Interviewer: What chemical problem does this site on mouse thymic stromal lymphopoietin pose?

Designer: Its helices expose aromatic and other nonpolar side chains among polar and charged ones. A binder has to cover the greasy surface while leaving polar groups with water or a partner.

Interviewer: The target sequence is: YNFSNCNFTSITKIYCNIIFHDLTGDLKGAKFEQIEDCESKPACLLKIEYYTLNPIPGCPSLPDKTFARRTREALNDHCPGYPETERNDGTQEMAQEVQNICLNQTSQILRLWYSFMQSPE

The starting minibinder, 83 residues long, is: MIEEKKKELREILDKHEDEKMEVIREYKKEGMSKKEIIFGVQQVIQKYARGIIKNLSDEEFEKVYPVIKEYIEKYGKKIDEVQ

Predicted starting complex, target first:
Amino acid sequence: YNFSNCNFTSITKIYCNIIFHDLTGDLKGAKFEQIEDCESKPACLLKIEYYTLNPIPGCPSLPDKTFARRTREALNDHCPGYPETERNDGTQEMAQEVQNICLNQTSQILRLWYSFMQSPE
Amino acid sequence: MIEEKKKELREILDKHEDEKMEVIREYKKEGMSKKEIIFGVQQVIQKYARGIIKNLSDEEFEKVYPVIKEYIEKYGKKIDEVQ
């Protein structure tokens, strides 16, 4: 999907008013060093979508978190033609939750949203 | 009016200057990178901006939002000046 088609004003507004507070509430002040970055609003949304809406080893609950659901809603509402992606929950063995892995991923996503705000369209 | 909302936003962000500067000083003392310091400052800016921006329409938000970017850039420059 080409995220250049998204309404970036609407997505930025939803991030600032809603998703930011969900992410920072989940982190509870935890700090993780990160190097993931992005250089344009479409590239940032690509990475945000990928890292937010897909389960990872150690954090299978990630796509079900409040910030993740609200990210999906924002993309569905403001990215024309954004595909309804069915995630295959049974494809990987991701049964075990590791809190530090979930917190680290949440921190990475918040940093990608920061880059999204600062990046050109 | 949009200009009144911009003014209110600047006033609340200026009112909390000390909290933003404290983030810069603390994170520098901890040896954090400039990127991480800006990230910490942005969290403070977004925290205090919420009351002003939460009820804006998309059109109003588009006109007010540049103030948030301006403040992030302002403190990004200040990081190099603080020791």

How do they meet?

Designer: Every structure and effect here comes from a computed prediction of the interface, with nothing measured. The binder's second helix lies against target Tyr15, Phe20, Leu110, Arg111, Tyr114 and Met117. The following loop and third helix meet the target between Thr9 and His21, and the first helix reaches target Lys31. Each trial makes substitutions in the best binder so far, called the baseline.

Interviewer: Which way does predicted affinity move with Ile38→Phe, Phe39→Gln and Lys54→His?

Designer: Downward. Binder Phe39 rests against target Leu110, Arg111 and Tyr114; glutamine gives up Arg111 and hydrogen bonds to target Gln34. The new Phe38 reaches target Gln118, while position 54 stays marginal. Losing nonpolar surface at 39 may be the cost, but the three effects cannot be separated.

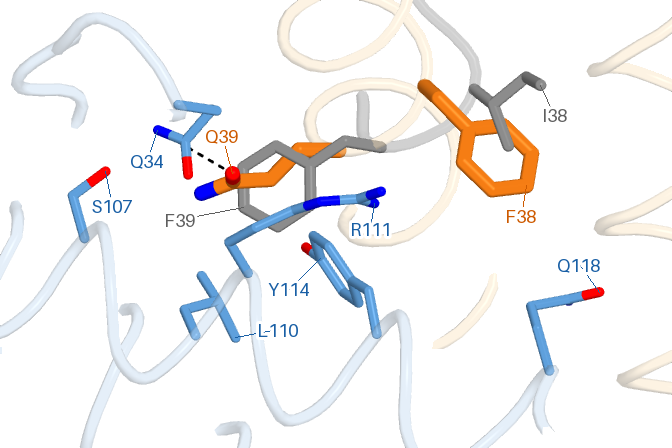
Phe39→Gln and Ile38→Phe near target Gln34, Leu110, Arg111, Tyr114 and Gln118, with old side chains gray, new ones orange and target residues blue. Dashes in these pictures mark polar contacts in a single prediction; the text goes by what most predictions agree on, which may be fewer bonds.

Interviewer: Could Gln43→Asp give the binder a tighter hold?

Designer: No, the predicted hold is far looser. Gln43, in the second helix, only grazes target Phe20, Thr24 and Leu110, and with aspartate the binder cannot be placed reliably. A negative charge may be costly beside such a nonpolar patch.

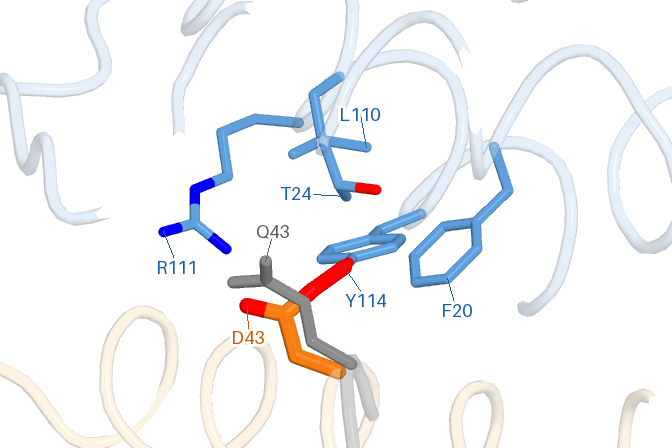
Gln43→Asp with target Phe20, Thr24 and Leu110.

Interviewer: How does Asp58→Glu compare with the baseline in affinity?

Designer: It is predicted to fall short. Asp58, in the third helix, hydrogen bonds to target Ser10 and forms a salt bridge with target Lys13. Glutamate bonds to target Asn7 and Ser10 but loses the bridge, and binder Glu36 and Gln46 also lose polar contacts. The longer side chain may shift how the binder sits.

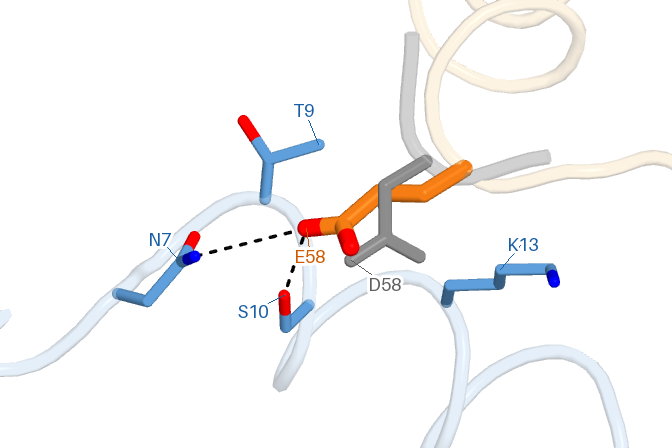
Asp58→Glu with target Asn7, Ser10 and Lys13.

Interviewer: Is Ile53→Trp likely to make the binder stickier?

Designer: Yes, it is predicted to be stickier, and it becomes the baseline. In the loop, isoleucine hardly reaches target Cys16 and Asn17, whereas tryptophan settles against Cys16. Its broad ring probably covers surface that isoleucine leaves open, outweighing a lost contact between binder Ile72 and target Gln118.

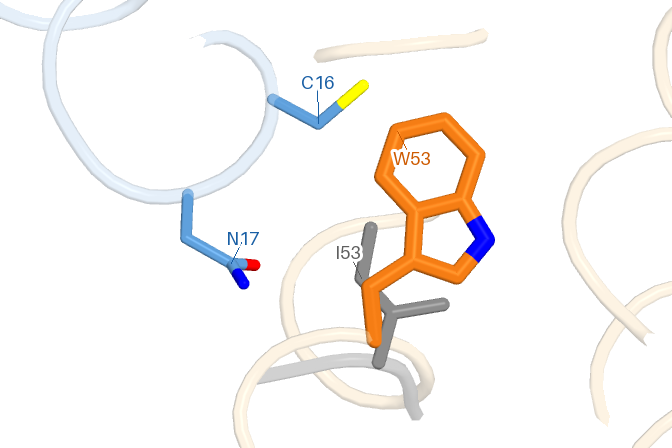
Ile53→Trp with target Cys16 and Asn17.

Interviewer: Where does computed affinity go with Gln46→Leu?

Designer: It stays about level, so glutamine remains. Gln46, in the second helix, hydrogen bonds to target Tyr15 and touches target Phe20 and Tyr114. Leucine lacks that bond but nestles among target Tyr15, Cys16, Phe20 and Met117. Nonpolar packing seems to repay the lost polar bonding.

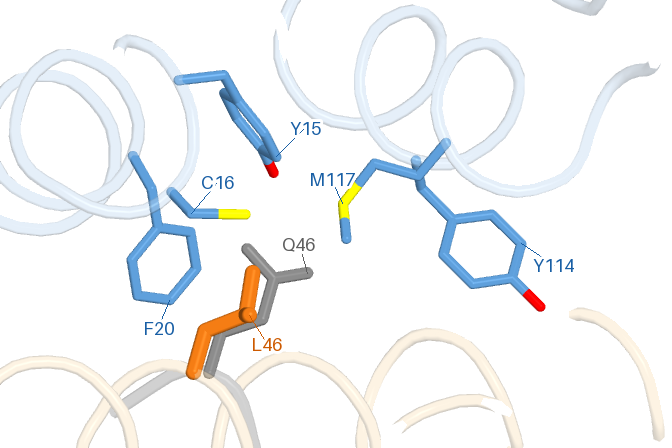
Gln46→Leu with target Tyr15, Cys16, Phe20 and Met117.

Interviewer: Could Gln46→Val tighten the hold?

Designer: No, the modelled hold is looser. Valine meets target Cys16, Phe20 and Met117 but misses Tyr15, which both glutamine and leucine reach. It may be too short to make up for the missing hydrogen bond.

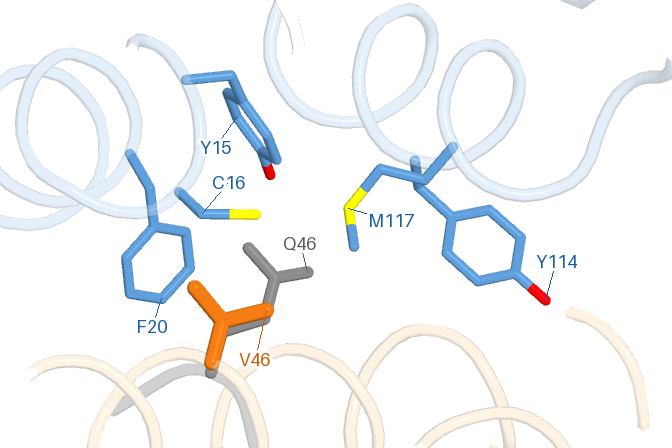
Gln46→Val with target Tyr15, Cys16, Phe20 and Met117.

Interviewer: How does Gln43→Tyr measure up to the baseline?

Designer: It matches it closely in predicted affinity and is not kept. In this baseline, Gln43 touches target Tyr114 and bonds to it through the backbone. Tyrosine instead lies against target Phe20 and Thr24, while binder Phe39 loses target Leu110. A large neutral residue appears to fit, but only exchanges contacts.

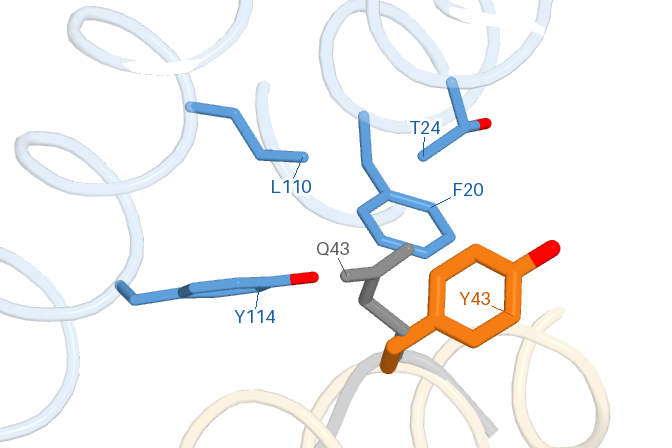
Gln43→Tyr with target Phe20, Thr24 and Tyr114.

Interviewer: Are Gln42→His, Gln43→Asn and Gln46→Leu together likely to make it stickier?

Designer: Yes, far stickier by prediction, and all three enter the baseline. His42 keeps glutamine's contact with target Tyr114 and adds Met117. Asn43 trades target Tyr114 for Phe20, and Leu46 again sits among target Tyr15, Cys16, Phe20 and Met117. Together they may fit this nonpolar face more closely. Leucine alone changes little, so the gain presumably needs at least one of the other substitutions.

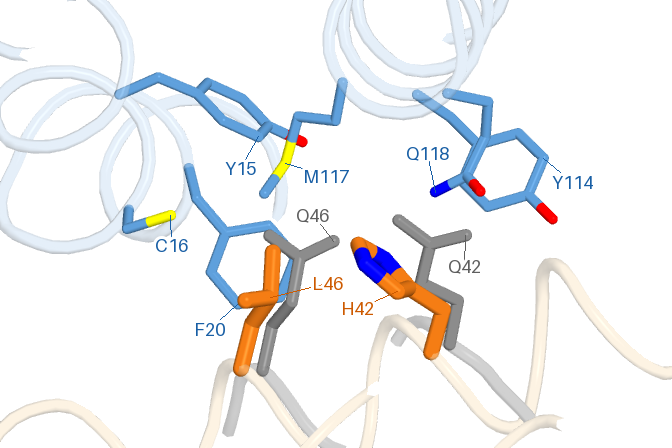
Gln46→Leu and Gln42→His with target Tyr15, Phe20, Tyr114 and Met117.

Interviewer: Which direction does predicted affinity take with Lys54→Gln?

Designer: It hardly moves, and lysine stays. This loop residue leans on target Asn17, which glutamine only brushes, so that side-chain contact seems to matter little.

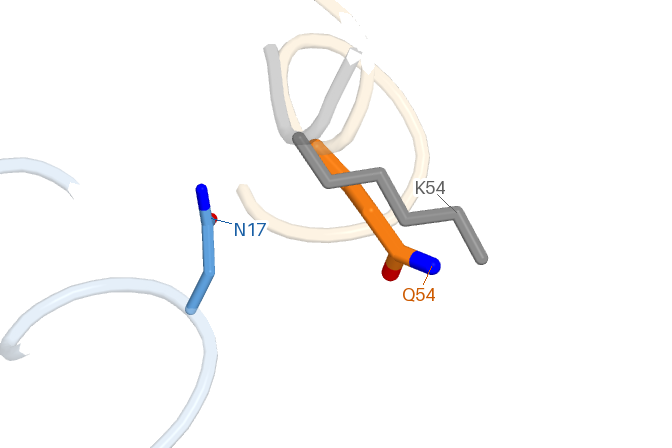
Lys54→Gln with target Asn17.

Interviewer: Could Tyr27→Lys, Phe39→Val and Asp58→Pro give a firmer grip?

Designer: No, the predicted grip is similar, and the baseline stands. Lys27 puts a like charge near target Lys31, where tyrosine rests. Val39 keeps phenylalanine's contacts with target Leu110, Arg111 and Tyr114. Pro58 gives up aspartate's hydrogen bonds and its salt bridge to target Lys13. Neither the ring at 39 nor that bridge looks indispensable, though gains could be masking losses.

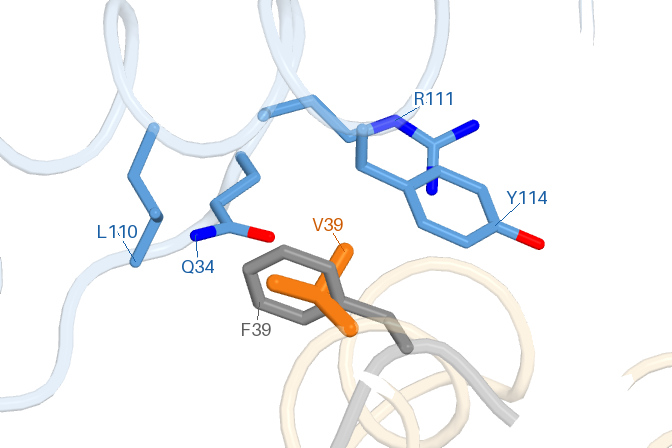
Phe39→Val with target Leu110, Arg111 and Tyr114.

Interviewer: How does a variant with Trp53→His, Ser57→Tyr and Phe61→Gln compare?

Designer: Its predicted affinity falls far short. In the baseline, Trp53 covers target Cys16, Phe61 lies on target Thr12 and Lys13, and Ser57 skims that lysine. The variant has no dependable placement, so its contacts are unknown. Making two large nonpolar residues smaller and more polar is a plausible cause.

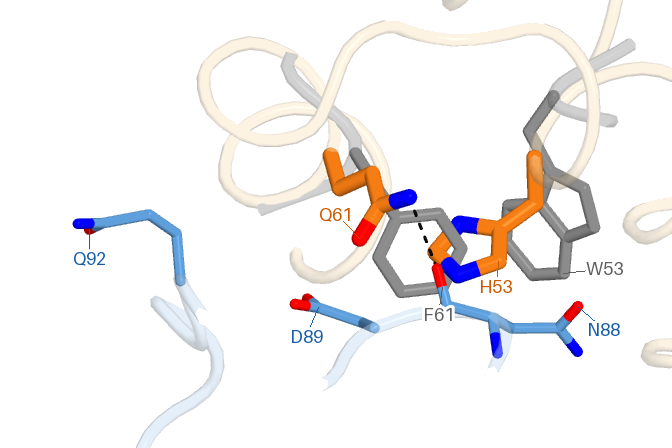
Phe61→Gln and Trp53→His, with the old binder laid onto the new pose, near target Asn88, Asp89 and Gln92.

Interviewer: Are Lys47→Trp, Leu56→Trp and Asp58→Tyr likely to add stickiness?

Designer: No, the binder is expected to be much less sticky. In the baseline, Lys47 grazes target Phe20 and His21, the Leu56 backbone bonds to target Lys13, and Asp58 pairs with the same lysine. The variant's position is uncertain. Three bulky rings may crowd the interface or disturb the loop, but none can be singled out.

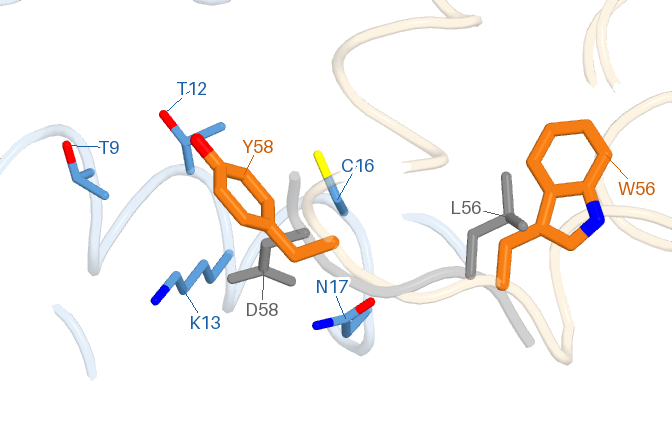
Asp58→Tyr and Leu56→Trp, with the old binder laid onto the new pose, near target Thr9, Thr12, Lys13 and Cys16.

Interviewer: Which way does modelled affinity go with Arg50→Pro?

Designer: Downward. Arg50, in the loop, hydrogen bonds to the backbone of target Asn17 and lies against target His21. Proline keeps only the His21 contact. It cannot donate that bond, and its rigid ring may also reshape the loop.

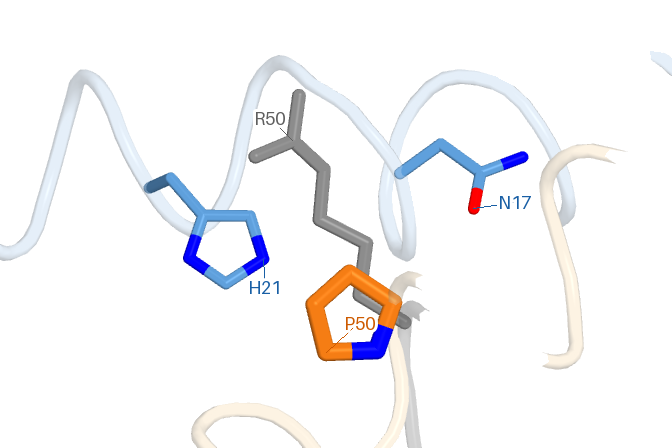
Arg50→Pro with target Asn17 and His21.

Interviewer: Could Leu46→Asp, Lys54→Leu and Asp58→Pro strengthen the hold?

Designer: No, the computed hold is far looser, with no trustworthy arrangement of the complex. The substitutions replace side chains that meet target Phe20 and its neighbours, Asn17 and Lys13, respectively. Since proline at 58 and glutamine at 54 are tolerated in earlier trials, a charge in the nonpolar surroundings of Leu46 is the main suspect, though it is not tested alone.

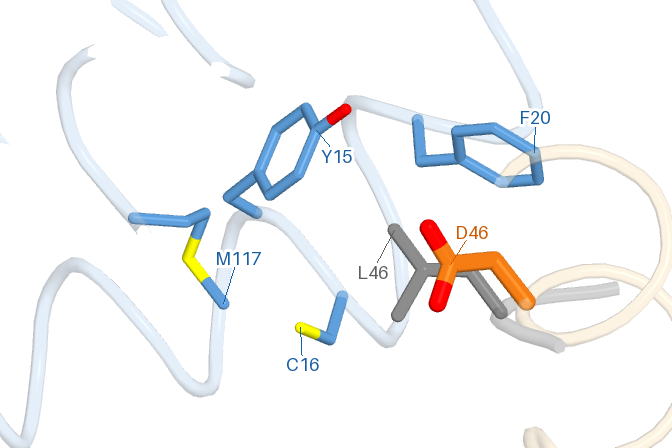
Leu46→Asp with target Tyr15, Cys16, Phe20 and Met117.

Interviewer: How does Met32→Tyr stand against the baseline?

Designer: It is a close match in predicted affinity and is not adopted. Met32, in a loop, scarcely meets target Lys31, and tyrosine finds no lasting partner. Binder Tyr27 and Glu30 also let go of that lysine, suggesting that this edge contributes little.

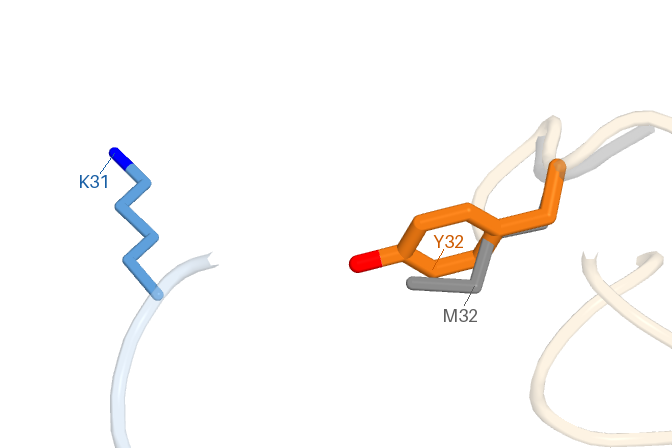
Met32→Tyr with target Lys31.

Interviewer: Is Glu26→Trp likely to make the binder stickier?

Designer: No, predicted binding is about unchanged, so glutamate stays. Glu26, in the first helix, forms a salt bridge with target Lys31, while tryptophan makes no stable contact. Other binder residues gain contact with target Phe32, which may compensate.

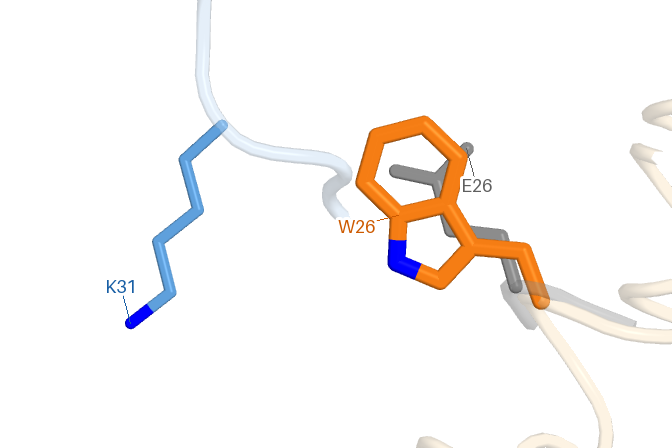
Glu26→Trp with target Lys31.

Interviewer: In which direction does Pro66→Lys move predicted affinity?

Designer: Upward, and it joins the baseline. Neither residue has a steady contact with the target, so direct contacts do not explain the gain. Replacing proline may relax the third helix. Elsewhere, binder Phe61 regains target Cys16 and binder Trp53 settles on target Asn17, while binder Leu46 loses target Tyr15 and binder Arg50 loses target Asn17.

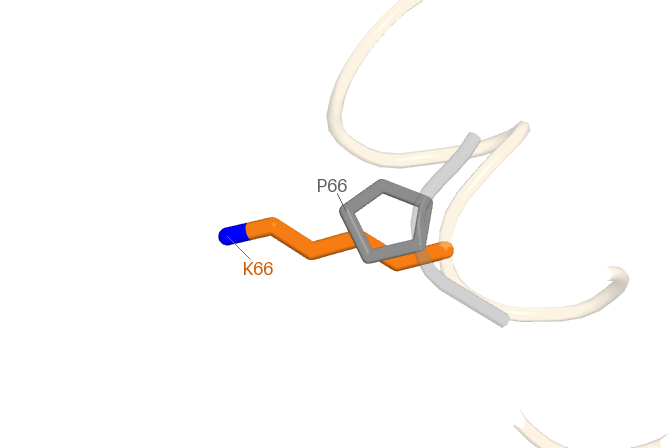
Pro66→Lys, with no target residue close enough to be drawn.

Interviewer: Could Lys47→Met, Trp53→Tyr and Ser57→Tyr give a tighter hold?

Designer: No, a far looser one is predicted. Tyr53 touches target Cys16 and Asn17 as tryptophan does, and positions 47 and 57 remain marginal. Binder Glu30 loses its bridge to target Lys31, but that loss is tolerated elsewhere, so the contacts leave the drop unexplained. Both trials that replace Trp53 also put tyrosine at 57, so either change could matter.

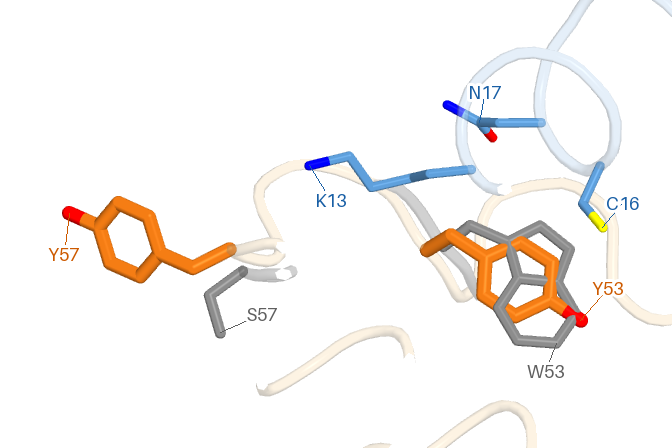
Trp53→Tyr and Ser57→Tyr with target Lys13, Cys16 and Asn17.

Interviewer: Which design comes out best overall?

Designer: The one carrying Gln42→His, Gln43→Asn, Gln46→Leu, Ile53→Trp and Pro66→Lys. It is predicted to bind far better than the start, with a confidently modelled interface. Its sequence is: MIEEKKKELREILDKHEDEKMEVIREYKKEGMSKKEIIFGVHNVILKYARGIWKNLSDEEFEKVYKVIKEYIEKYGKKIDEVQ

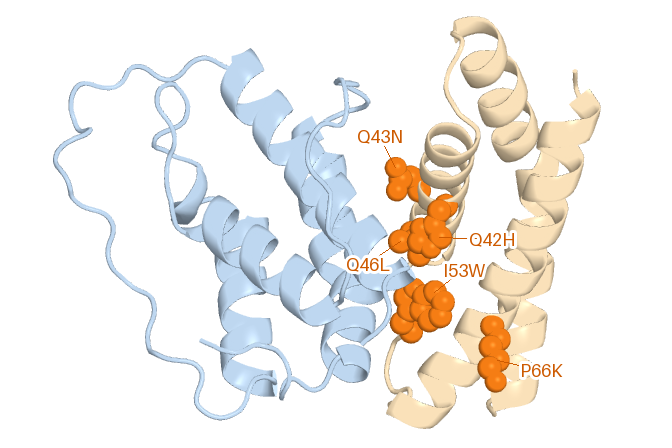
The final complex, with the target pale blue, the binder pale orange and side chains that differ from the start as orange spheres.

Interviewer: What does this target want from a binder?

Designer: The predictions favor uncharged side chains where the second helix crosses the target's nonpolar face. That means a nonpolar residue at 39 against target Leu110, Arg111 and Tyr114, and His42, Asn43 and Leu46 as a set over target Cys16, Phe20, Tyr114 and Met117. They also favor tryptophan at 53 over target Cys16, and lysine in place of proline at 66. The best design keeps aromatic Phe61 against target Thr12 and Lys13, and short, polar Asp58 beside target Ser10.

They disfavor aspartate at 43 and probably 46, valine at 46, glutamate at 58, proline at 50, and combinations that replace Trp53 or add bulky rings from 56 to 58. Changes facing target Lys31 make little predicted difference.